Mutations in a minibinder against Sigma-70 region 4

Target, region 4 of Sigma-70: METHQIKKRGIDLTEKELGQMHYLNREIEKLNEELSWMECKSMIKSPLLTGMPFGTGVSDKTADYAVRMEEIRELIDLSIKKLLHTRAEIERFLQEIEDPELRLIIRLRSINNLGWQEIGEELGMDRRTASRKYQRFCEEKLA

Starting binder, 64 residues: MRRRRFFFEGDPELEREALELLYELYEKFRGRNPSELFFLIKYFNTMPPEEYAEFIRFLRRLLA

This is the structural model for those sequences.
């Protein structure tokens, strides 16, 4: 039988990693909103509204929107990769925790982003008890 | 309709398999339709564990 041995990480690094999914989800949501807004603007434009005068040269805002939209798509793509990585790291980390109650507290907090009252309701404990168990675990990860 | 229940942990092998398939989907569709992949990841994070096997079959069809 092989025992999986994972050295405990420093509390700041691991706690920061456990909290990252919330911020990554929010970042991707805002980038998606920006992309949708730019797509809408690129569809509404007209030569008169984009500053293209009758009988004169060229003003091509379509290429500008296309370039900016592609840049935003790349940012979303990179953020999704980081989100997948973080989700997988948390899953591996949870599999090393022997206490099933603690695993559920961490999962509900770090993956599902539930508030402490919601976690308490799910697990049948007071919200302050859930929060304290989580914080104690994070503090104890330092050897 | 009930809220999601998380008291029953899913099979760790199914969790790992789903995450591997999501990564394969990311690689296959890199730079295309990122909103749809983001939705699938959020859906996976919130689904009850008893739905994992069906979700995995769905992901395999997308990769086929």
């Amino acid at each position: 039988m092989e025992t999986h041995q994972i050295k405990k990480r420093g509390i700041d690094l691991t706690e920061k990693e456990l909290g990252q999914m919330h911020y990554l989800n929010r970042e991707i949501e805002k980038l998606n909103e920006e992309l949708s807004w730019m797509e809408c603007k690129s569809m509404i434009k007209s030569p008169l509204l984009t500053g293209m005068p009758f009988g004169t040269g060229v003003s091509d805002k379509t290429a500008d929107y296309a370039v900016r939209m592609e840049e935003i798509r790349e940012l979303i793509d990179l953020s999704i990769k980081k989100l997948l990585h973080t989700r997988a790291e948390i899953e591996r980390f949870l599999q090393e925790i022997e206490d099933p109650e603690l695993r559920l507290i961490i999962r509900l907090r770090s993956i599902n982003n539930l508030g402490w009252q919601e976690i308490g309701e799910e697990l049948g404990m007071d919200r302050r008890t859930a929060s304290r168990k989580y914080q104690r675990f994070c503090e104890e990860k330092l050897a | 309709m009930r809220r999601r229940r998380f008291f029953f942990e899913g099979d760790p092998e199914l969790e790992r398999e789903a995450l591997e398939l999501l990564y394969e989907l990311y690689e296959k569709f890199r730079g295309r339709n990122p909103s749809e992949l983001f939705f699938l990841i959020k859906y996976f994070n919130t689904m009850p564990p008893e739905e994992y096997a069906e979700f995995i079959r769905f992901l395999r069809r997308l990769l086929a």

The site is helical. Its hydrophobic centre, target Ile76, Ile80, Leu83 and Leu84, is flanked by charged target residues including Glu29, Asp77, Lys81, Arg87 and Glu91. The binder covers it mainly with helices 1 and 2, while its N-terminal loop reaches toward target Leu104 and Leu108. All structures and binding outcomes here are computed, and none has been measured.

Tyr26Arg is predicted to reduce affinity greatly. In binder helix 1, the tyrosine hydrogen-bonds to target Asp77 and lies against target Lys81 and Leu84. Arginine forms a salt bridge with Asp77, but leaves Leu84 and brings a positive charge near Lys81, which probably outweighs the gain.

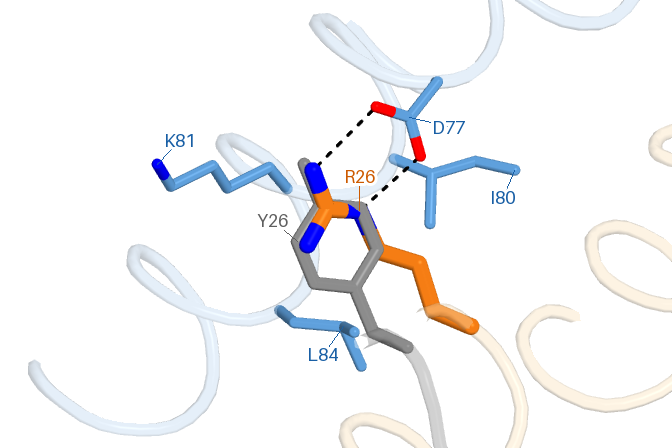
Tyr26Arg beside target Asp77, Ile80, Lys81 and Leu84, with the old side chain gray, the new one orange and target residues blue. Dashes in these pictures mark polar contacts in a single prediction; the description keeps to bonds found in a majority of the models.

The Tyr26Glu + Arg30Lys mutant is expected to associate far less readily than the running best, still the starting design. Binder Glu26 sits near target Asp77, and loop residue 30, which only grazed Asp77, now puts lysine near target Lys81. Both pairings of like charges may contribute, as may the missing ring.

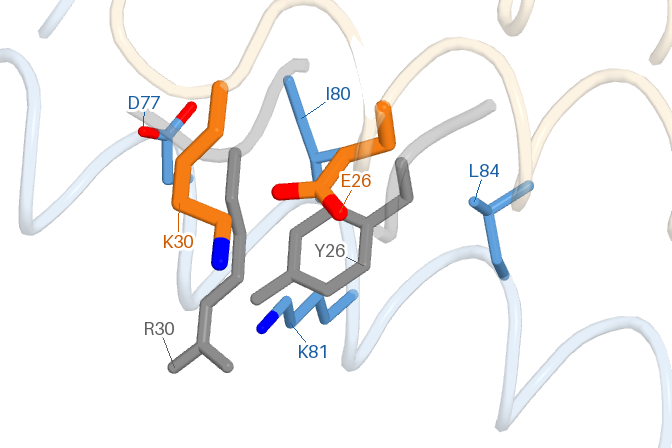
Tyr26Glu + Arg30Lys with target Asp77, Ile80, Lys81 and Leu84.

With Arg4Lys + Phe44Val, the binder's predicted grip is far worse. Previously, loop residue Arg4 brushed target Glu122, and Phe44 in helix 2 rested on target Arg87. The mutant cannot be placed reliably on the target, so there are no new contacts to explain the loss.

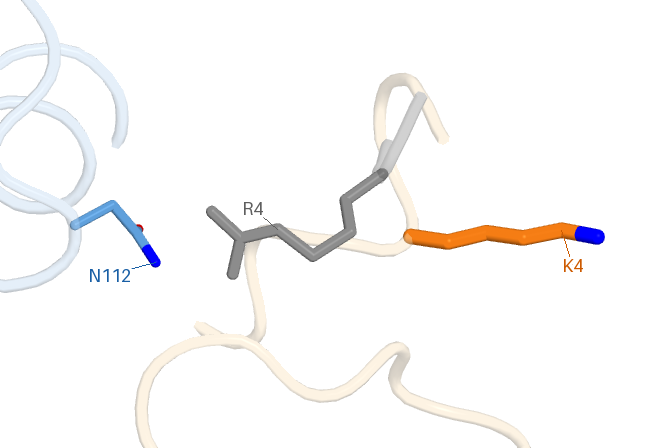
Arg4Lys, overlaid on the earlier design's pose, with target Asn112.

Arg4Gln + Ile41Val is computed to be an affinity-reducing change. Binder Gln4 makes no lasting contact, while Val41 in helix 2 still meets target Leu83 and Leu84. The smaller side chain may fill this hydrophobic patch less well, though its effect is not isolated.

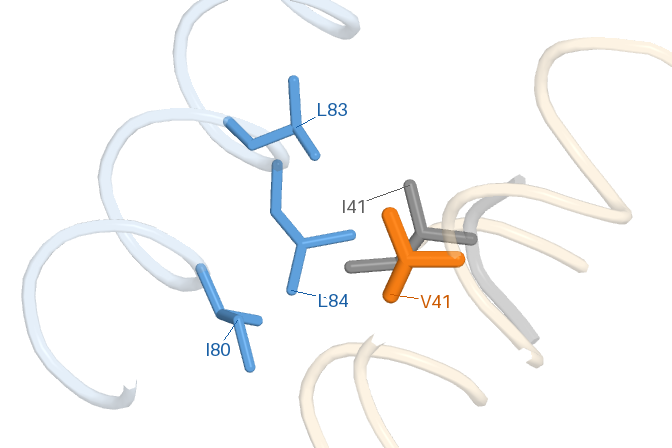
Ile41Val with target Ile80, Leu83 and Leu84.

The Arg4Ser + Lys42Gln mutant is predicted to associate more readily and becomes the running best. Binder residue 4 still only skims target Glu122. In helix 2, residue 42 trades a salt bridge with target Glu29 for a hydrogen bond to target Asn25. A neutral amide may suit this polar edge, but either mutation could be responsible.

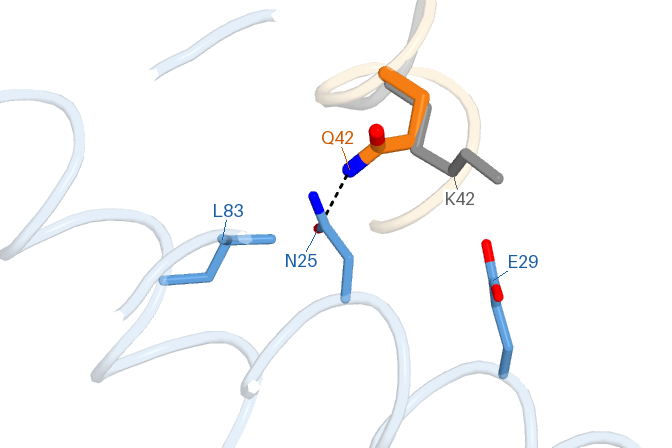
Lys42Gln with target Asn25, Glu29 and Leu83.

With Ser4Lys + Asn45Leu, the modelled grip is far worse, and no dependable pose emerges. Asn45 in binder helix 2 had hydrogen-bonded to target Arg87, which a leucine side chain cannot do. However, the earlier mutant that could not be placed also carried Lys4, so that peripheral residue is a suspect too.

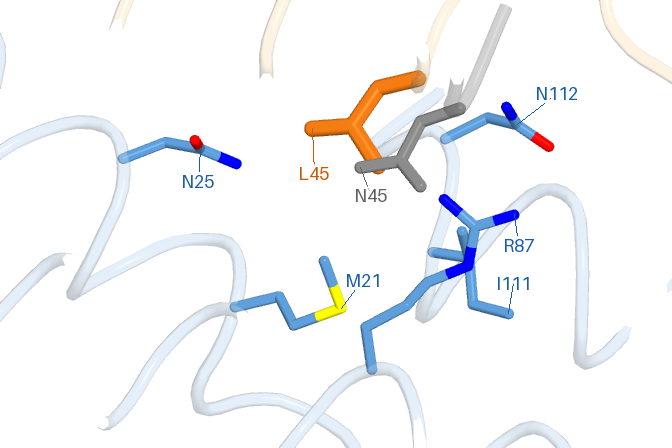
Asn45Leu with target Met21, Asn25, Arg87, Ile111 and Asn112.

Glu15Lys + Ser35Pro is predicted to be affinity-neutral and is not kept. In helix 1, residue 15 exchanges salt bridges with target Arg87 and Arg107 for one with target Glu91, and its like-charged neighbour becomes Arg107 instead of Glu91. This mixed patch seems to accept either charge. In helix 2, Pro35 loses the serine's hydrogen bond to target Asn32.

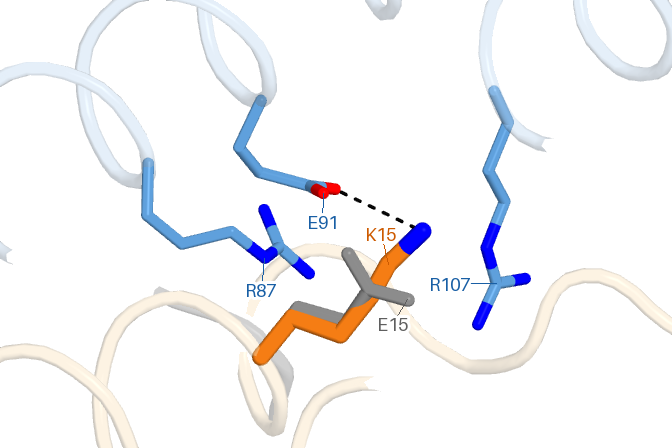
Glu15Lys with target Arg87, Glu91 and Arg107.

The Tyr23Phe mutant is expected to associate about as readily as the running best, which stands. This helix 1 tyrosine lightly touched target Lys81 and Leu84. Phenylalanine settles against target Leu84 and His85 without evident benefit, and the hydroxyl appears dispensable.

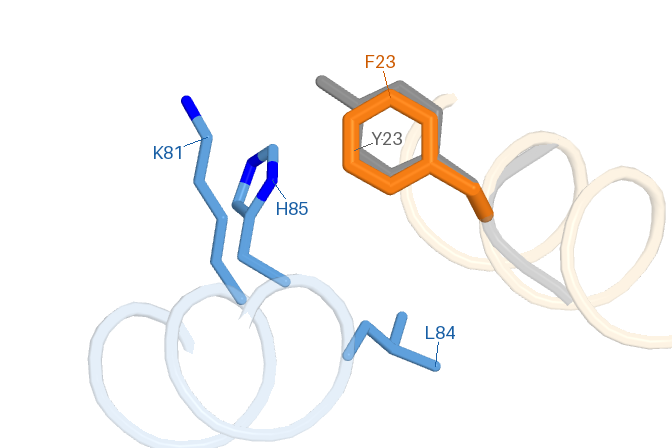
Tyr23Phe with target Lys81, Leu84 and His85.

With Pro12Asn + Asn45Glu, the binder is predicted to grip far worse. Asn12 in helix 1 loses most of the proline's contact with target Gln95. Binder Glu45 keeps the backbone hydrogen bond with target Asn112 but leaves target Arg87 and Ile111 for Met21, Asn25 and Asn113. These new partners may be poor substitutes, although the loss of proline could also matter.

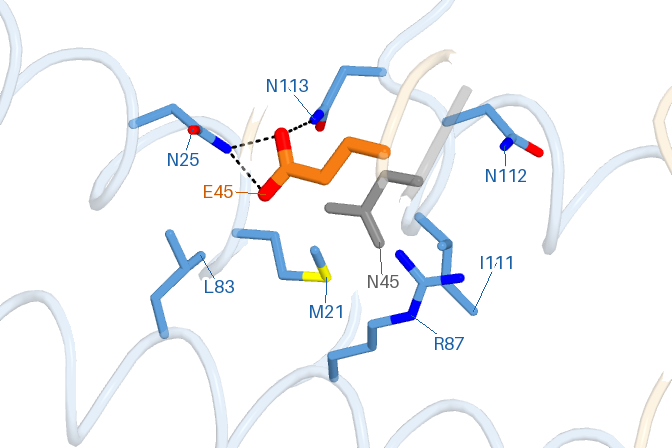
Asn45Glu with target Met21, Asn25, Arg87, Ile111, Asn112 and Asn113.

Phe7Trp + Thr46Arg lowers the computed affinity. Loop residue 7 loses its faint contact with target Leu104. Arg46 in helix 2 grazes target Asn112, as threonine did, and now Leu114 as well. Such marginal contacts do not explain the result.

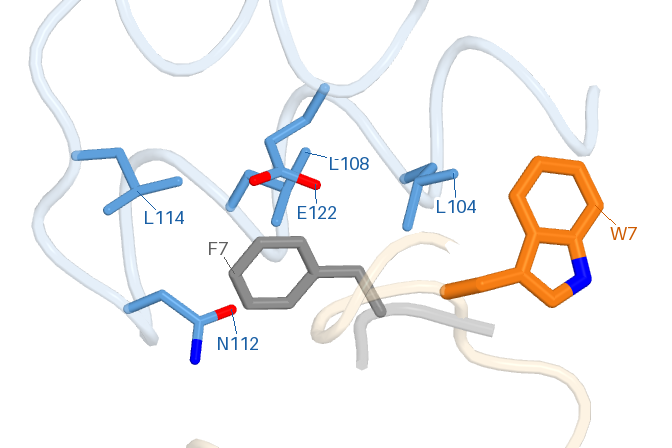
Phe7Trp with target Leu104, Leu108, Asn112, Leu114 and Glu122.

The Ser35Ile + Phe39Arg mutant is modelled as associating more readily, and both helix 2 mutations are carried forward. Ile35 replaces a hydrogen bond to target Asn32 with packing against target Asn32 and Ile76. Arg39 forms a salt bridge with target Glu29, whereas phenylalanine had no stable partner. Wider hydrophobic cover and the new charge pair could each help.

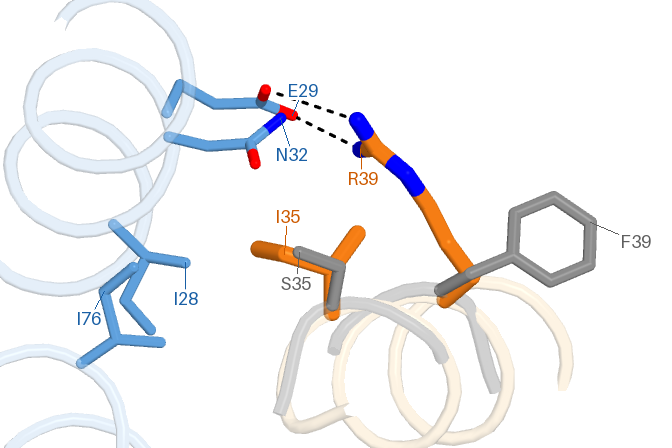
Ser35Ile + Phe39Arg with target Ile28, Glu29, Asn32 and Ile76.

With Leu22Val + Tyr26Phe, the expected grip is far worse. Val22 in helix 1 still touches target Leu84, and Phe26 packs broadly but cannot hydrogen-bond to target Asp77. Binder Leu37, Ile41 and Asn45 lose contact with target Ile80, Leu83 and Ile111, respectively, suggesting that the pair disturbs the seating of helix 2.

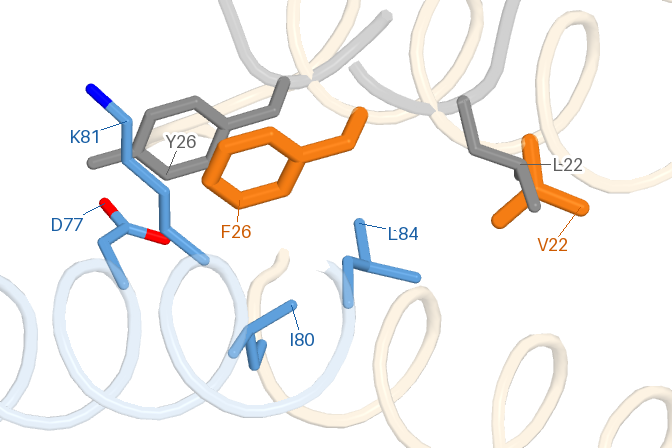
Leu22Val + Tyr26Phe with target Asp77, Ile80, Lys81 and Leu84.

Phe6Tyr + Arg30Lys leaves predicted affinity about the same and is not adopted. Either ring at loop position 6 lies against target Leu108, Asn112, Leu114 and Glu122. Target Asp77 loses both the salt bridge that binder Arg30 makes in the running best and its hydrogen bond with binder Tyr26. That bond alone is therefore unlikely to explain the tyrosine's value.

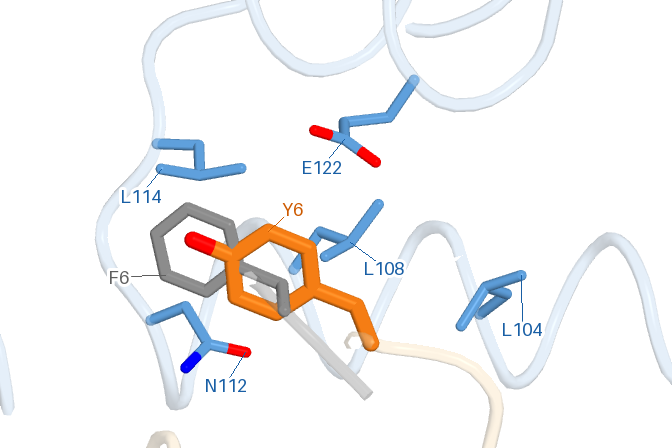
Phe6Tyr with target Leu104, Leu108, Asn112, Leu114 and Glu122.

The Phe8Asn + Tyr26Leu mutant is predicted to associate far less readily than the running best. Loop residue 8 gives up its packing against target Leu104. Binder Leu26 meets target Ile80 and Lys81 but not Asp77, which also loses its hydrogen bond to the backbone of binder Gly31. Removing either aromatic side chain may be costly.

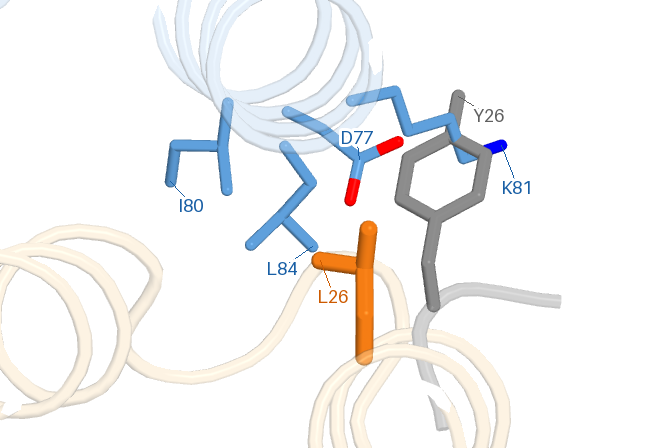
Tyr26Leu with target Asp77, Ile80, Lys81 and Leu84.

With Phe7Trp alone, the binder is computed to grip better and becomes the running best. Neither ring holds a steady contact with the target, and although binder Leu19 shifts from target Ala88 to Glu91, the contacts offer no clear reason. The earlier loss with Phe7Trp + Thr46Arg may thus reflect Arg46, though the parent design also differed.

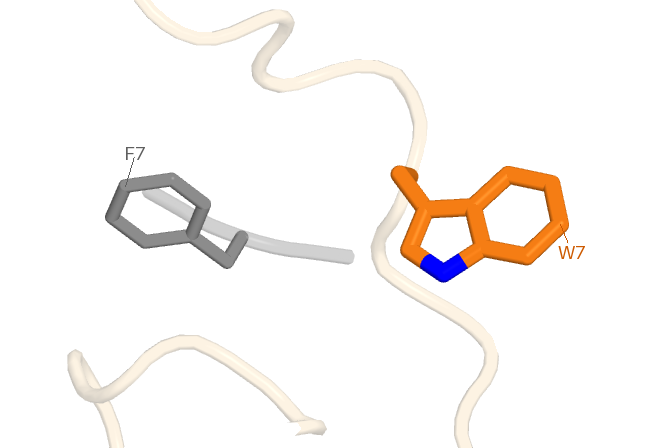
Phe7Trp, with the old binder overlaid on the new pose and no target residue near enough to draw.

Pro12Gln + Thr46Arg is predicted to be affinity-reducing. Binder Gln12 retains contact with target Gln95, and Arg46 gains a hydrogen bond to the backbone of target Asn112. However, binder Phe8 leaves target Leu104 and Leu108, and binder Gly31 loses its bond to target Asp77. These indirect losses may outweigh the gain.

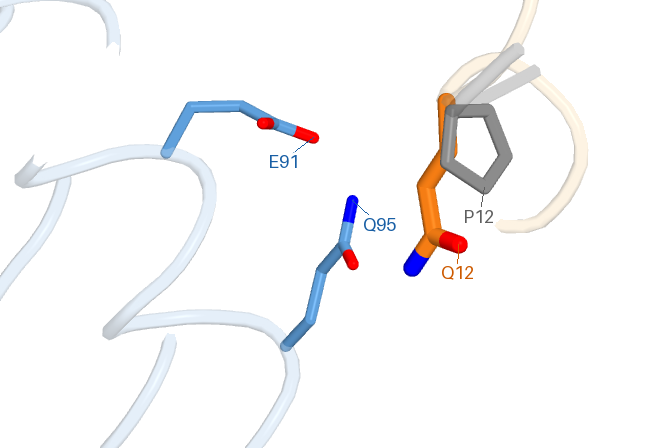
Pro12Gln with target Glu91 and Gln95.

The Arg16Gln + Pro34Leu mutant is expected to associate less readily than the running best. In helix 1, Gln16 gives up a salt bridge with target Glu91. In helix 2, residue 34 moves from target Ile76 to Asp77 and Ile80, and binder Gly31 again loses its backbone bond. Either the missing charge or the bulkier leucine could account for this.

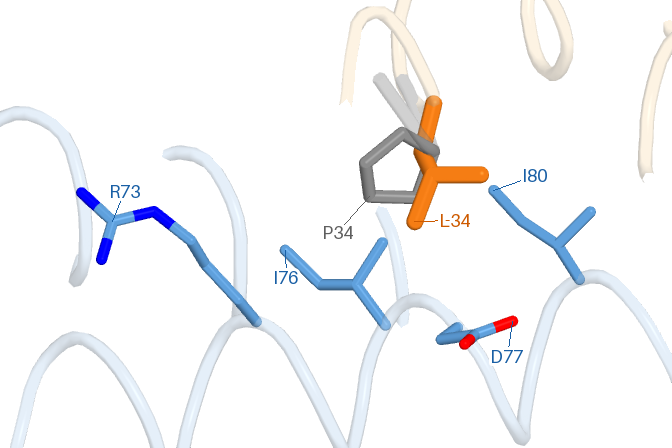
Pro34Leu with target Arg73, Ile76, Asp77 and Ile80.

The best design overall carries Arg4Ser + Phe7Trp + Ser35Ile + Phe39Arg + Lys42Gln. It is predicted to bind far better than the start, and its interface is modelled with confidence.

Final binder: MRRSRFWFEGDPELEREALELLYELYEKFRGRNPIELFRLIQYFNTMPPEEYAEFIRFLRRLLA

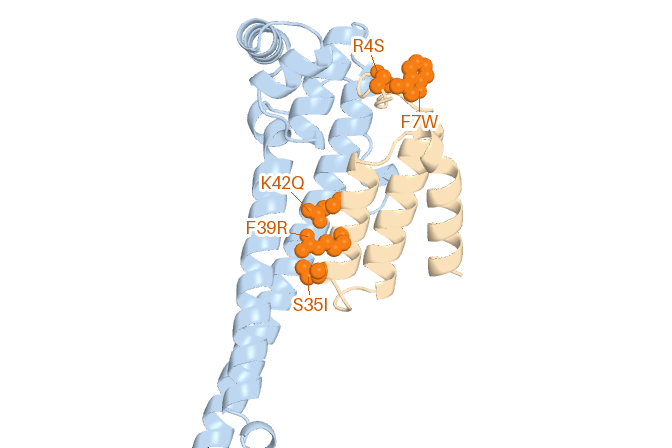
The whole final complex, with the target pale blue, the binder pale orange and side chains that differ from the start as orange spheres.

The predictions favor a hydrophobic face on binder helix 2, with Pro34, Ile35, Leu37, Phe38 and Ile41 covering target Ile28, Ile76, Ile80, Leu83 and Leu84. Beside it, they favor tyrosine at binder position 26, spanning target Asp77, Lys81 and Leu84, and a small amide at 45, where asparagine meets target Arg87, Ile111 and Asn112. The rim suits polar partners: in the final model, binder Arg39 and Gln42 both engage target Glu29, while binder Glu9, Glu15 and Arg16 pair with target Arg103, Arg87/Arg107 and Glu91, respectively. In the binder's loop, aromatic Phe8 covers target Leu104 and Leu108, and Trp7 is favored without a steady contact.

The predictions argue most clearly against replacing binder Tyr26. They also caution against lysine at binder position 4, arginine at 46, valine at 22, 41 or 44, and replacing Phe8, Pro12, Arg16, Pro34 or Asn45, although each of these was tested only alongside another mutation.